# Nanobody substitutions against heat shock protein 15

The target is heat shock protein 15 from Ralstonia solanacearum.

Target sequence: MKVSTDADGRVRIDKWLWAARFFKTRSQATDAVERGRVQLNDQPVRPAKDVKIGDRVRVVAHEQQWEVDVLALAEVRGPASVAQTLYAETQASRLKRAEEGERRRLYREPATQIAGRPTKRDRRRIDKLGD

Starting nanobody, numbered sequentially: QVQLQESGGGLVQAGESLRLSCAASGGTLSDYNMGWFRQAPGKEREFVASITWRGIPDYAMDFVKGRFTISRDNSKNTLYLQMNSLKPEDTAVYYCAALEKGYVARDERFYIYWGQGTQVTVSS

Computed backbone of the complex, before any changes:
């Protein structure tokens, strides 16, 4: 029974996460919420919790932590350009993700500096594992 | 192709009420979520209220504070805004607009069809 979407015109957090393209499927979004990878206004939530415009969502997706403010609600999954308009990432979140990306590059670089230049085949193997 | 036409604007005294209408042609309002926006002289257009195809409203909190009621009558293909206890600050051009069913938004950039607007002037 879909109570929140039909009765109140509100959208469940798991459906919103799917519509915003943090997850490819509804089931993946629901699973992420159940496994505690999602917070709404600094609280863990159940998948059926309604999201409102102005809420703050923290979500672990694509091996990254995101913190976003909800700008719009969606019951459908549109193209990526529309999905990106549903939220605004906080400055703190953008800075933290950039910092993590820089840290990952630094850890990969020390191995190549110590051993000299790796062969073409060695470089492909390292890059594949780092992906 | 949906065309929207506002009516019901005019000059009123502070404290009075006014009901705006927005008639649709070339499409069916029940296929859309609908909204009202307004633009006062020298200001940017701002969200007033929206209503889903199922009749669920969303209001701008700051200036509507229980004075305005959005409604729709799908049998007449018409959207309404009832404005009570009008203040001079409510003086603006009021626009109706249509939004795809699957979205609820206050940002005007989500709205795909727009009326031409109707002037509301509230004298002190």
């Amino acid at each position: 029974m879909k109570v929140s979407t039909d009765a109140d015109g509100r959208v469940r957090i798991d459906k919103w996460l799917w519509a915003a393209r943090f997850f490819k499927t509804r089931s993946q979004a629901t699973d992420a919420v159940e496994r505690g990878r999602v917070q709404l206004n600094d609280q863990p939530v159940r998948p059926a919790k309604d999201v409102k415009i102005g809420d703050r969502v923290r979500v672990v997706a694509h091996e990254q932590q995101w913190e976003v403010d909800v700008l719009a609600l969606a019951e459908v999954r549109g193209p990526a350009s529309v999905a990106q308009t549903l939220y605004a990432e906080t400055q703190a979140s953008r800075l933290k993700r950039a910092e993590e990306g820089e840290r990952r590059r630094l850890y990969r670089e020390p191995a190549t500096q110590i051993a000299g230049r790796p062969t073409k085949r060695d470089r492909r193997r390292i890059d594949k594992l780092g992906d | 192709q949906v065309q929207l036409q506002e009516s019901g604007g005019g000059l009123v005294q502070a404290g009075e009420s006014l009901r705006l209408s927005c008639a649709a042609s070339g499409g069916t309002l029940s296929d859309y979520n609908m909204g009202w926006f307004r633009q006062a002289p020298g200001k940017e257009r701002e969200f007033v209220a929206s209503i889903t195809w199922r009749g669920i409203p969303d209001y701008a909190m700051d200036f509507v504070k229980g004075r305005f009621t959005i409604s729709r009558d799908n049998s007449k293909n018409t959207l309404y805004l009832q404005m009570n206890s009008l203040k001079p600050e409510d003086t603006a051009v009021y626009y109706c607009a249509a939004l795809e069913k699957g979205y609820v938004a206050r940002d005007e950039r989500f709205y795909i069809y727009w009326g031409q607007g109707t002037q509301v002037t509230v004298s002190s």

All structures and outcomes are computed rather than measured, with each effect drawn from a comparison of predicted interfaces.

## Step 1: G102E+R106Y

In the binder's CDR3 loop, Gly102 forms a backbone-to-backbone hydrogen bond with target Glu75, and Arg106 rests against target Ile53. With G102E+R106Y, the direction of predicted binding is sharply downward. No reliable pose emerges, so the starting design remains the current lead. Glu102 may repel target Glu75, but the two substitutions are not separated.

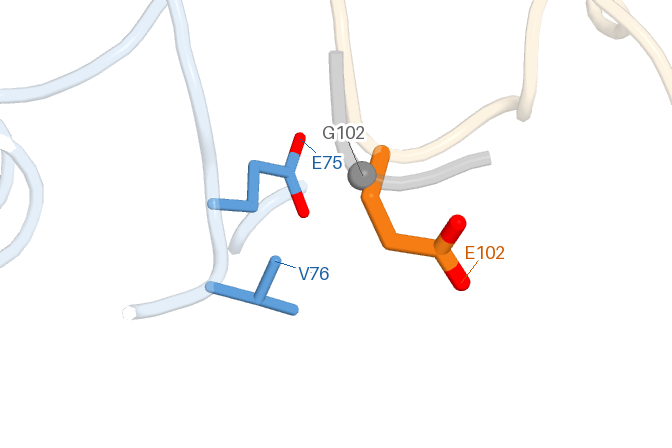
G102E beside target Glu75 and Val76, with the old side chain gray, the new one orange and target residues blue. Only one of the repeated predictions is pictured each time, with dashes for its possible hydrogen bonds; a bond that most other predictions lack is treated as absent in the text.

## Step 2: F110D

Binder Phe110, in CDR3, lies against target Ala72 and the helical Thr85 and Leu86. With F110D, the binder is predicted to bind far less tightly. It cannot be placed with confidence, probably because a short, charged side chain suits this largely nonpolar patch poorly.

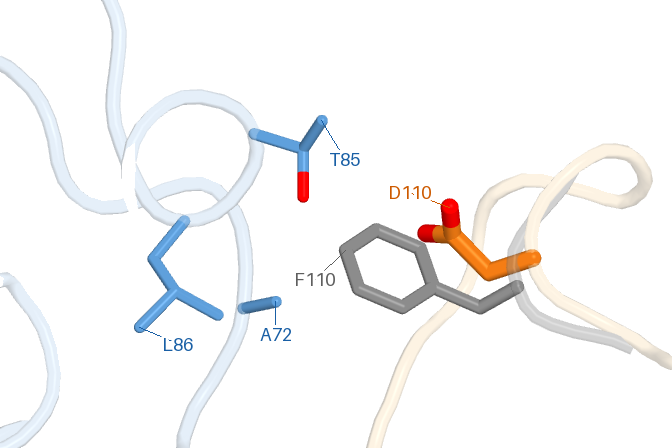
F110D laid onto the earlier pose, with target Ala72, Thr85 and Leu86.

## Step 3: R106L

Binder Arg106, which contacts target Ile53, now changes alone. The R106L variant is expected to bind much worse. Its placement is uncertain, suggesting that hydrophobicity cannot replace arginine's reach or charge.

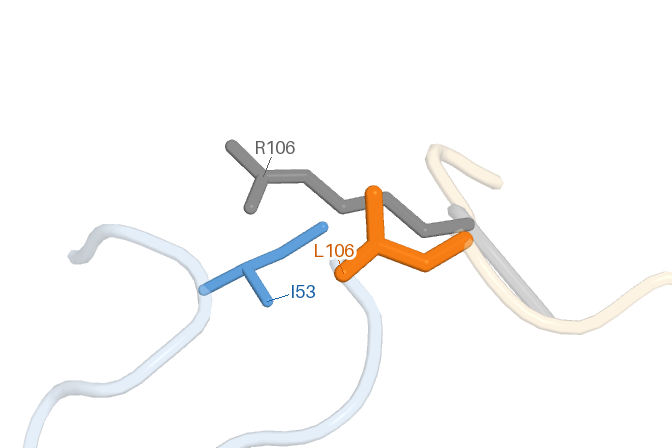
R106L laid onto the earlier pose, with target Ile53.

## Step 4: V104L+F110M

In CDR3, Val104 touches target Leu73 and pairs with its backbone, while Phe110 covers target Ala72, Thr85 and Leu86. V104L+F110M sends predicted binding steeply downward. No dependable pose results. Both replacements are nonpolar, so shape may matter at one or both sites.

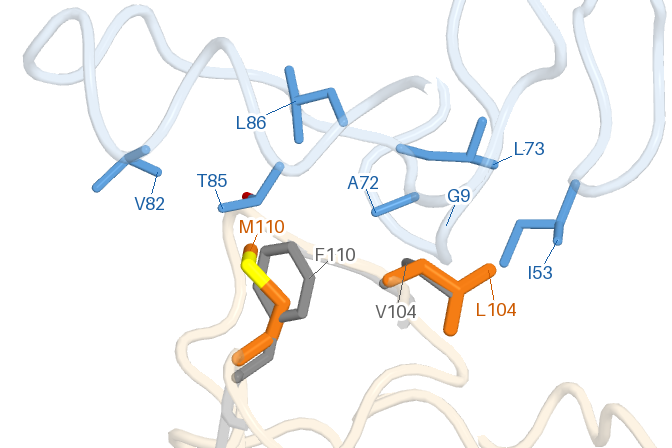
V104L+F110M among target residues including Ala72, Leu73, Thr85 and Leu86.

## Step 5: I56H+F110K

Binder Ile56, in CDR2, contacts target Asp8, and binder Phe110 meets the target helix. With I56H+F110K, modelled binding is far weaker. The pose is unresolved. Charge at position 110 is again a plausible cause, though His56 may contribute.

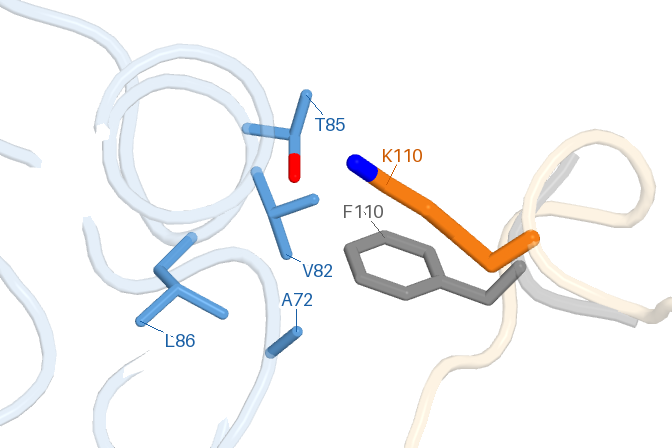
F110K laid onto the earlier pose, with target Ala72, Val82, Thr85 and Leu86.

## Step 6: I56S+R106Y

Binder Ile56 and Arg106 touch target Asp8 and Ile53, respectively. The I56S+R106Y variant is predicted to bind much worse. Like the earlier variants lacking Arg106, it has no convincing pose, which points to the lost arginine without clearing Ser56.

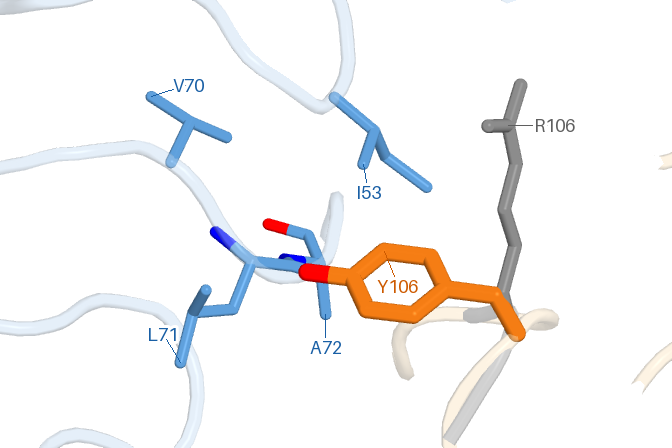
R106Y laid onto the earlier pose, with target Ile53, Val70, Leu71 and Ala72.

## Step 7: I56F+Y103F

Binder Ile56 meets target Asp8, while Tyr103 in CDR3 nestles against target Ala74, Val76, Val82 and Leu86. For I56F+Y103F, computed binding moves downward. Phe56 adds target Arg10, but Phe103 keeps only Ala74 and Val82, and binder Phe110 also loses Leu86. The reduced nonpolar packing may outweigh the CDR2 gain.

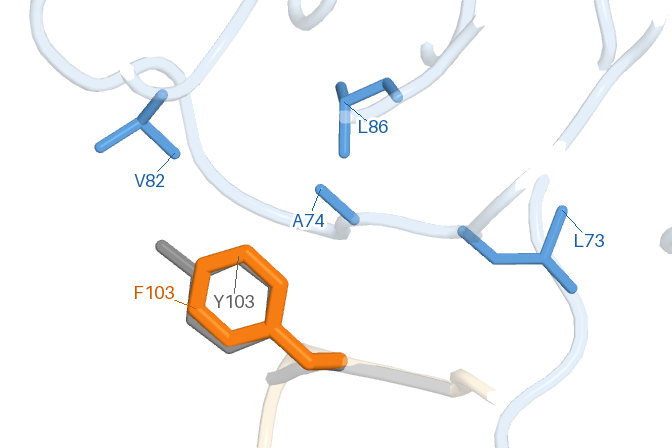
Y103F with target Leu73, Ala74, Val82 and Leu86, the old binder laid onto the new pose.

## Step 8: R54K+R106E

Binder Arg54, in CDR2, only grazes target Ala7, while binder Arg106 leans on target Ile53. With R54K+R106E, the binder is expected to hold the target far less tightly. No trustworthy pose is found. The charge reversal seems a likelier cause than the conservative lysine, although neither is tested alone.

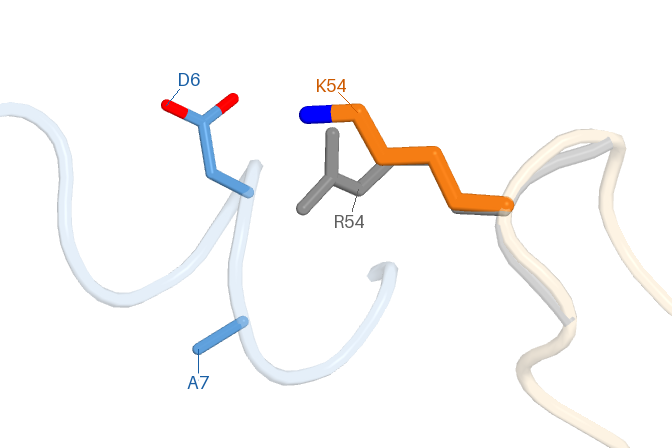
R54K laid onto the earlier pose, with target Asp6 and Ala7.

## Step 9: V104Q

The current lead is still the starting design, whose Val104 contacts target Leu73 through packing and a backbone hydrogen bond. The V104Q variant is predicted to bind better and becomes the current lead. Gln104 keeps both interactions and adds a hydrogen bond to the backbone of target Gly9, although binder Phe110 loses target Leu86. The longer, amide-tipped side chain probably helps by bridging two target loops.

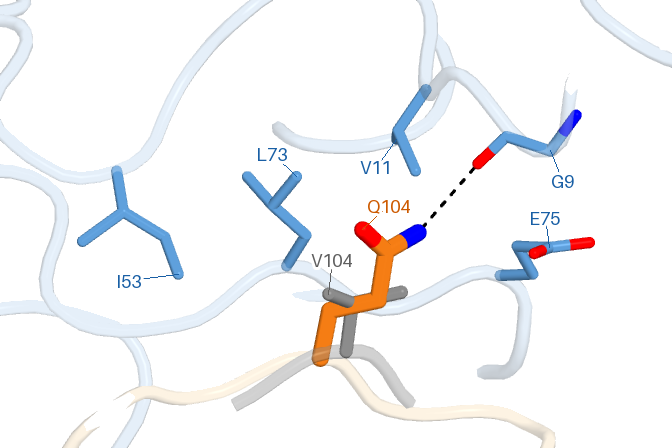
V104Q among target residues including Gly9 and Leu73.

## Step 10: Y111R

Binder Tyr111, in CDR3, has no persistent contact with the target. Y111R moves predicted binding downward and is not kept. Arg111 also lacks a stable contact, and the binder sits differently. Direct contacts do not explain the loss.

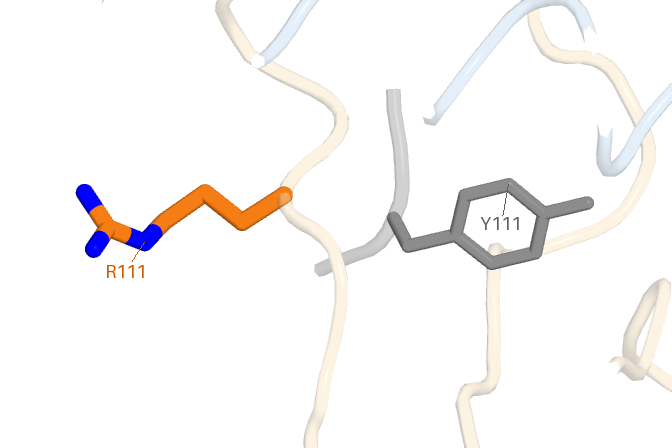
Y111R with the old binder laid onto the new pose and no target residue near enough to draw.

## Step 11: G102R+F110W

Binder Gly102 pairs with the backbone of target Glu75, and binder Phe110 now touches target Ala72 and Thr85. With G102R+F110W, modelled binding is tighter, and both substitutions join the current lead.

Arg102 keeps the backbone bond and adds target Val76. Trp110 retains Ala72 and Thr85 and extends to target Val82, Leu86 and Ile126. As the pose shifts, binder Arg54 gains target Asp8 and binder Tyr103 loses target Leu86. The larger ring plausibly covers the nonpolar patch more fully, but either substitution could supply the gain.

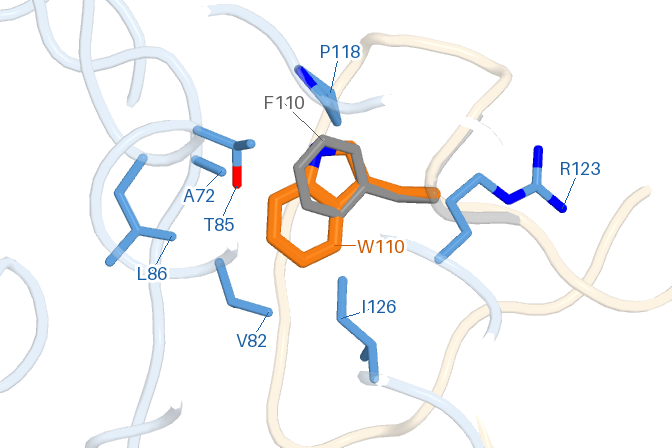
F110W with target residues including Ala72, Val82, Thr85, Leu86 and Ile126, the old binder laid onto the new pose.

## Step 12: E100G+Q104S

In CDR3, Glu100 makes no lasting target contact, while Gln104 links target Gly9 and Leu73. The E100G+Q104S variant is predicted to bind much worse and is dropped. Ser104 keeps the Leu73 interactions but seems too short to reach Gly9. Binder Ile56 loses target Gly9 and binder Trp110 loses target Val82, though binder Tyr103 regains target Leu86. Gly100, also without a stable contact, may loosen the loop.

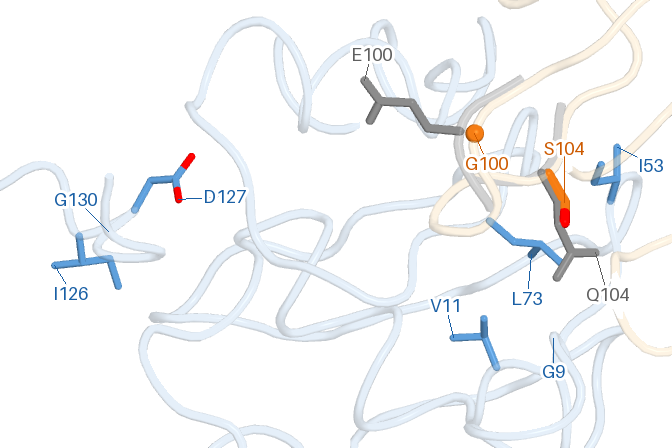
E100G+Q104S among target residues including Gly9, Leu73 and Asp127.

## Step 13: Y103M+Q104D

Binder Tyr103 rests on target Ala74 and Val76, and binder Gln104 bonds to target Gly9 and Leu73. Y103M+Q104D turns computed binding sharply downward, leaving the current lead unchanged. The variant has no well-defined pose. Methionine lacks the aromatic face, and aspartate's side chain cannot donate a hydrogen bond, so either may be responsible.

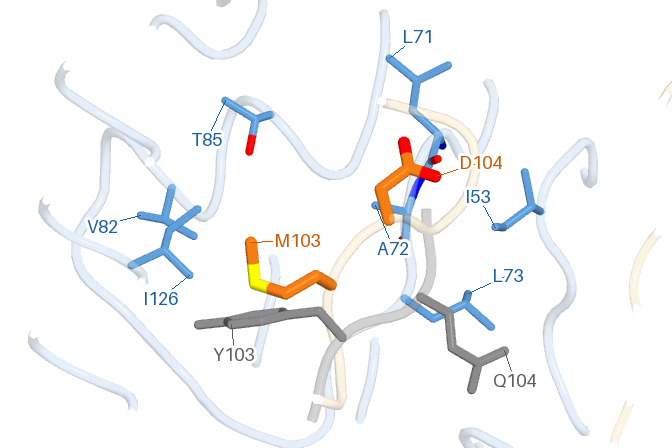
Y103M+Q104D laid onto the earlier pose, with target residues including Ile53, Leu73 and Val82.

## Step 14: T52N+R102V

Binder Thr52, in CDR2, brushes target Asp8 and Gly9, while binder Arg102 engages target Glu75 and Val76. With T52N+R102V, the binder is predicted to bind more tightly and becomes the current lead.

Val102 preserves both interactions, so they do not appear to need a positive charge. In a shifted pose, Asn52 hydrogen-bonds to the backbone of target Gly9, while binder Gln104 gives up its own Gly9 bond and its packing against target Leu73. Binder Trp53 gains target Ala7 and Gly9, and binder Arg54 also reaches Gly9. Closer CDR2 engagement may explain the gain, though neither substitution is isolated.

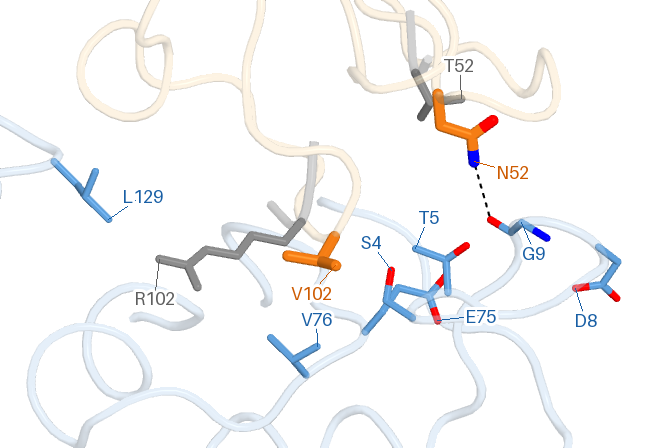
T52N+R102V among target residues including Asp8, Gly9, Glu75 and Val76.

## Step 15: R106W

Binder Arg106 still lies against target Ile53. The R106W variant is expected to bind much worse and is not retained. Its position on the target is uncertain, suggesting that aromatic bulk cannot stand in for a flexible, positively charged side chain.

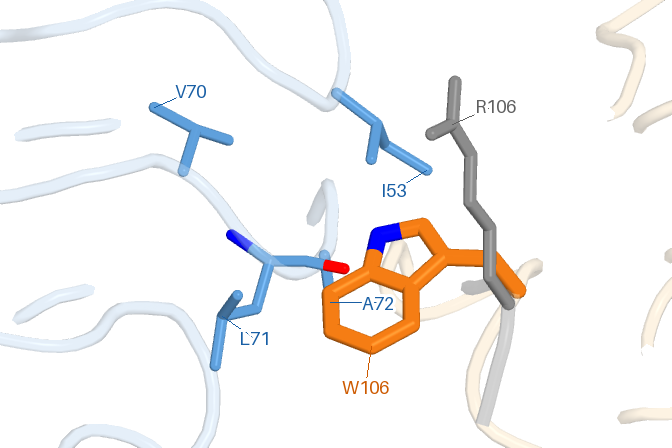
R106W laid onto the earlier pose, with target Ile53, Val70, Leu71 and Ala72.

## Final design: T52N+G102V+V104Q+F110W

The best design comes from step 14. It has a confidently modelled interface and is predicted to bind far better than the starting nanobody.

Final sequence: QVQLQESGGGLVQAGESLRLSCAASGGTLSDYNMGWFRQAPGKEREFVASINWRGIPDYAMDFVKGRFTISRDNSKNTLYLQMNSLKPEDTAVYYCAALEKVYQARDERWYIYWGQGTQVTVSS

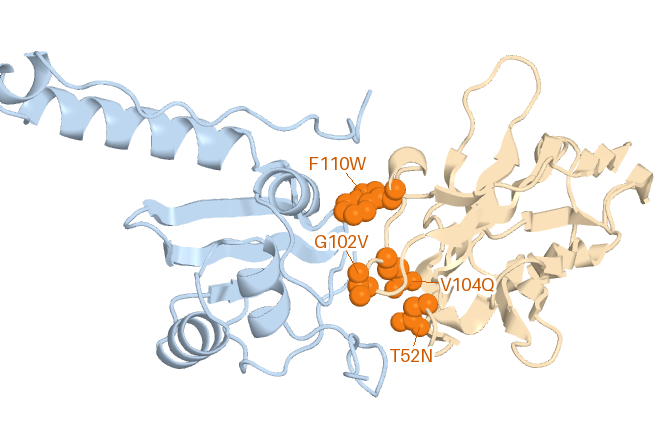
The final complex, with the target pale blue, the binder pale orange and side chains that differ from the start as orange spheres.

The predictions favor a CDR3 whose backbone at positions 102 and 104 pairs with target Glu75 and Leu73. Around these bonds they favor nonpolar and aromatic coverage: binder Val102 on target Val76, binder Tyr103 on target Ala74, Val76 and Val82, and binder Trp110 on target Ala72, Val82, Thr85 and Leu86. They also favor an amide side chain bonded to the backbone of target Gly9, supplied first by binder Gln104 and finally by Asn52. In CDR2, Trp53, Arg54 and Ile56 line the target loop from Ala7 to Arg10, and Asp58 joins binder Arg106 against target Ile53.

The predictions disfavor every tested replacement of binder Arg106, as well as charge at position 110 and arginine at 111. On the weaker evidence of paired substitutions, they also argue against replacing Tyr103 or placing serine, aspartate or leucine at 104.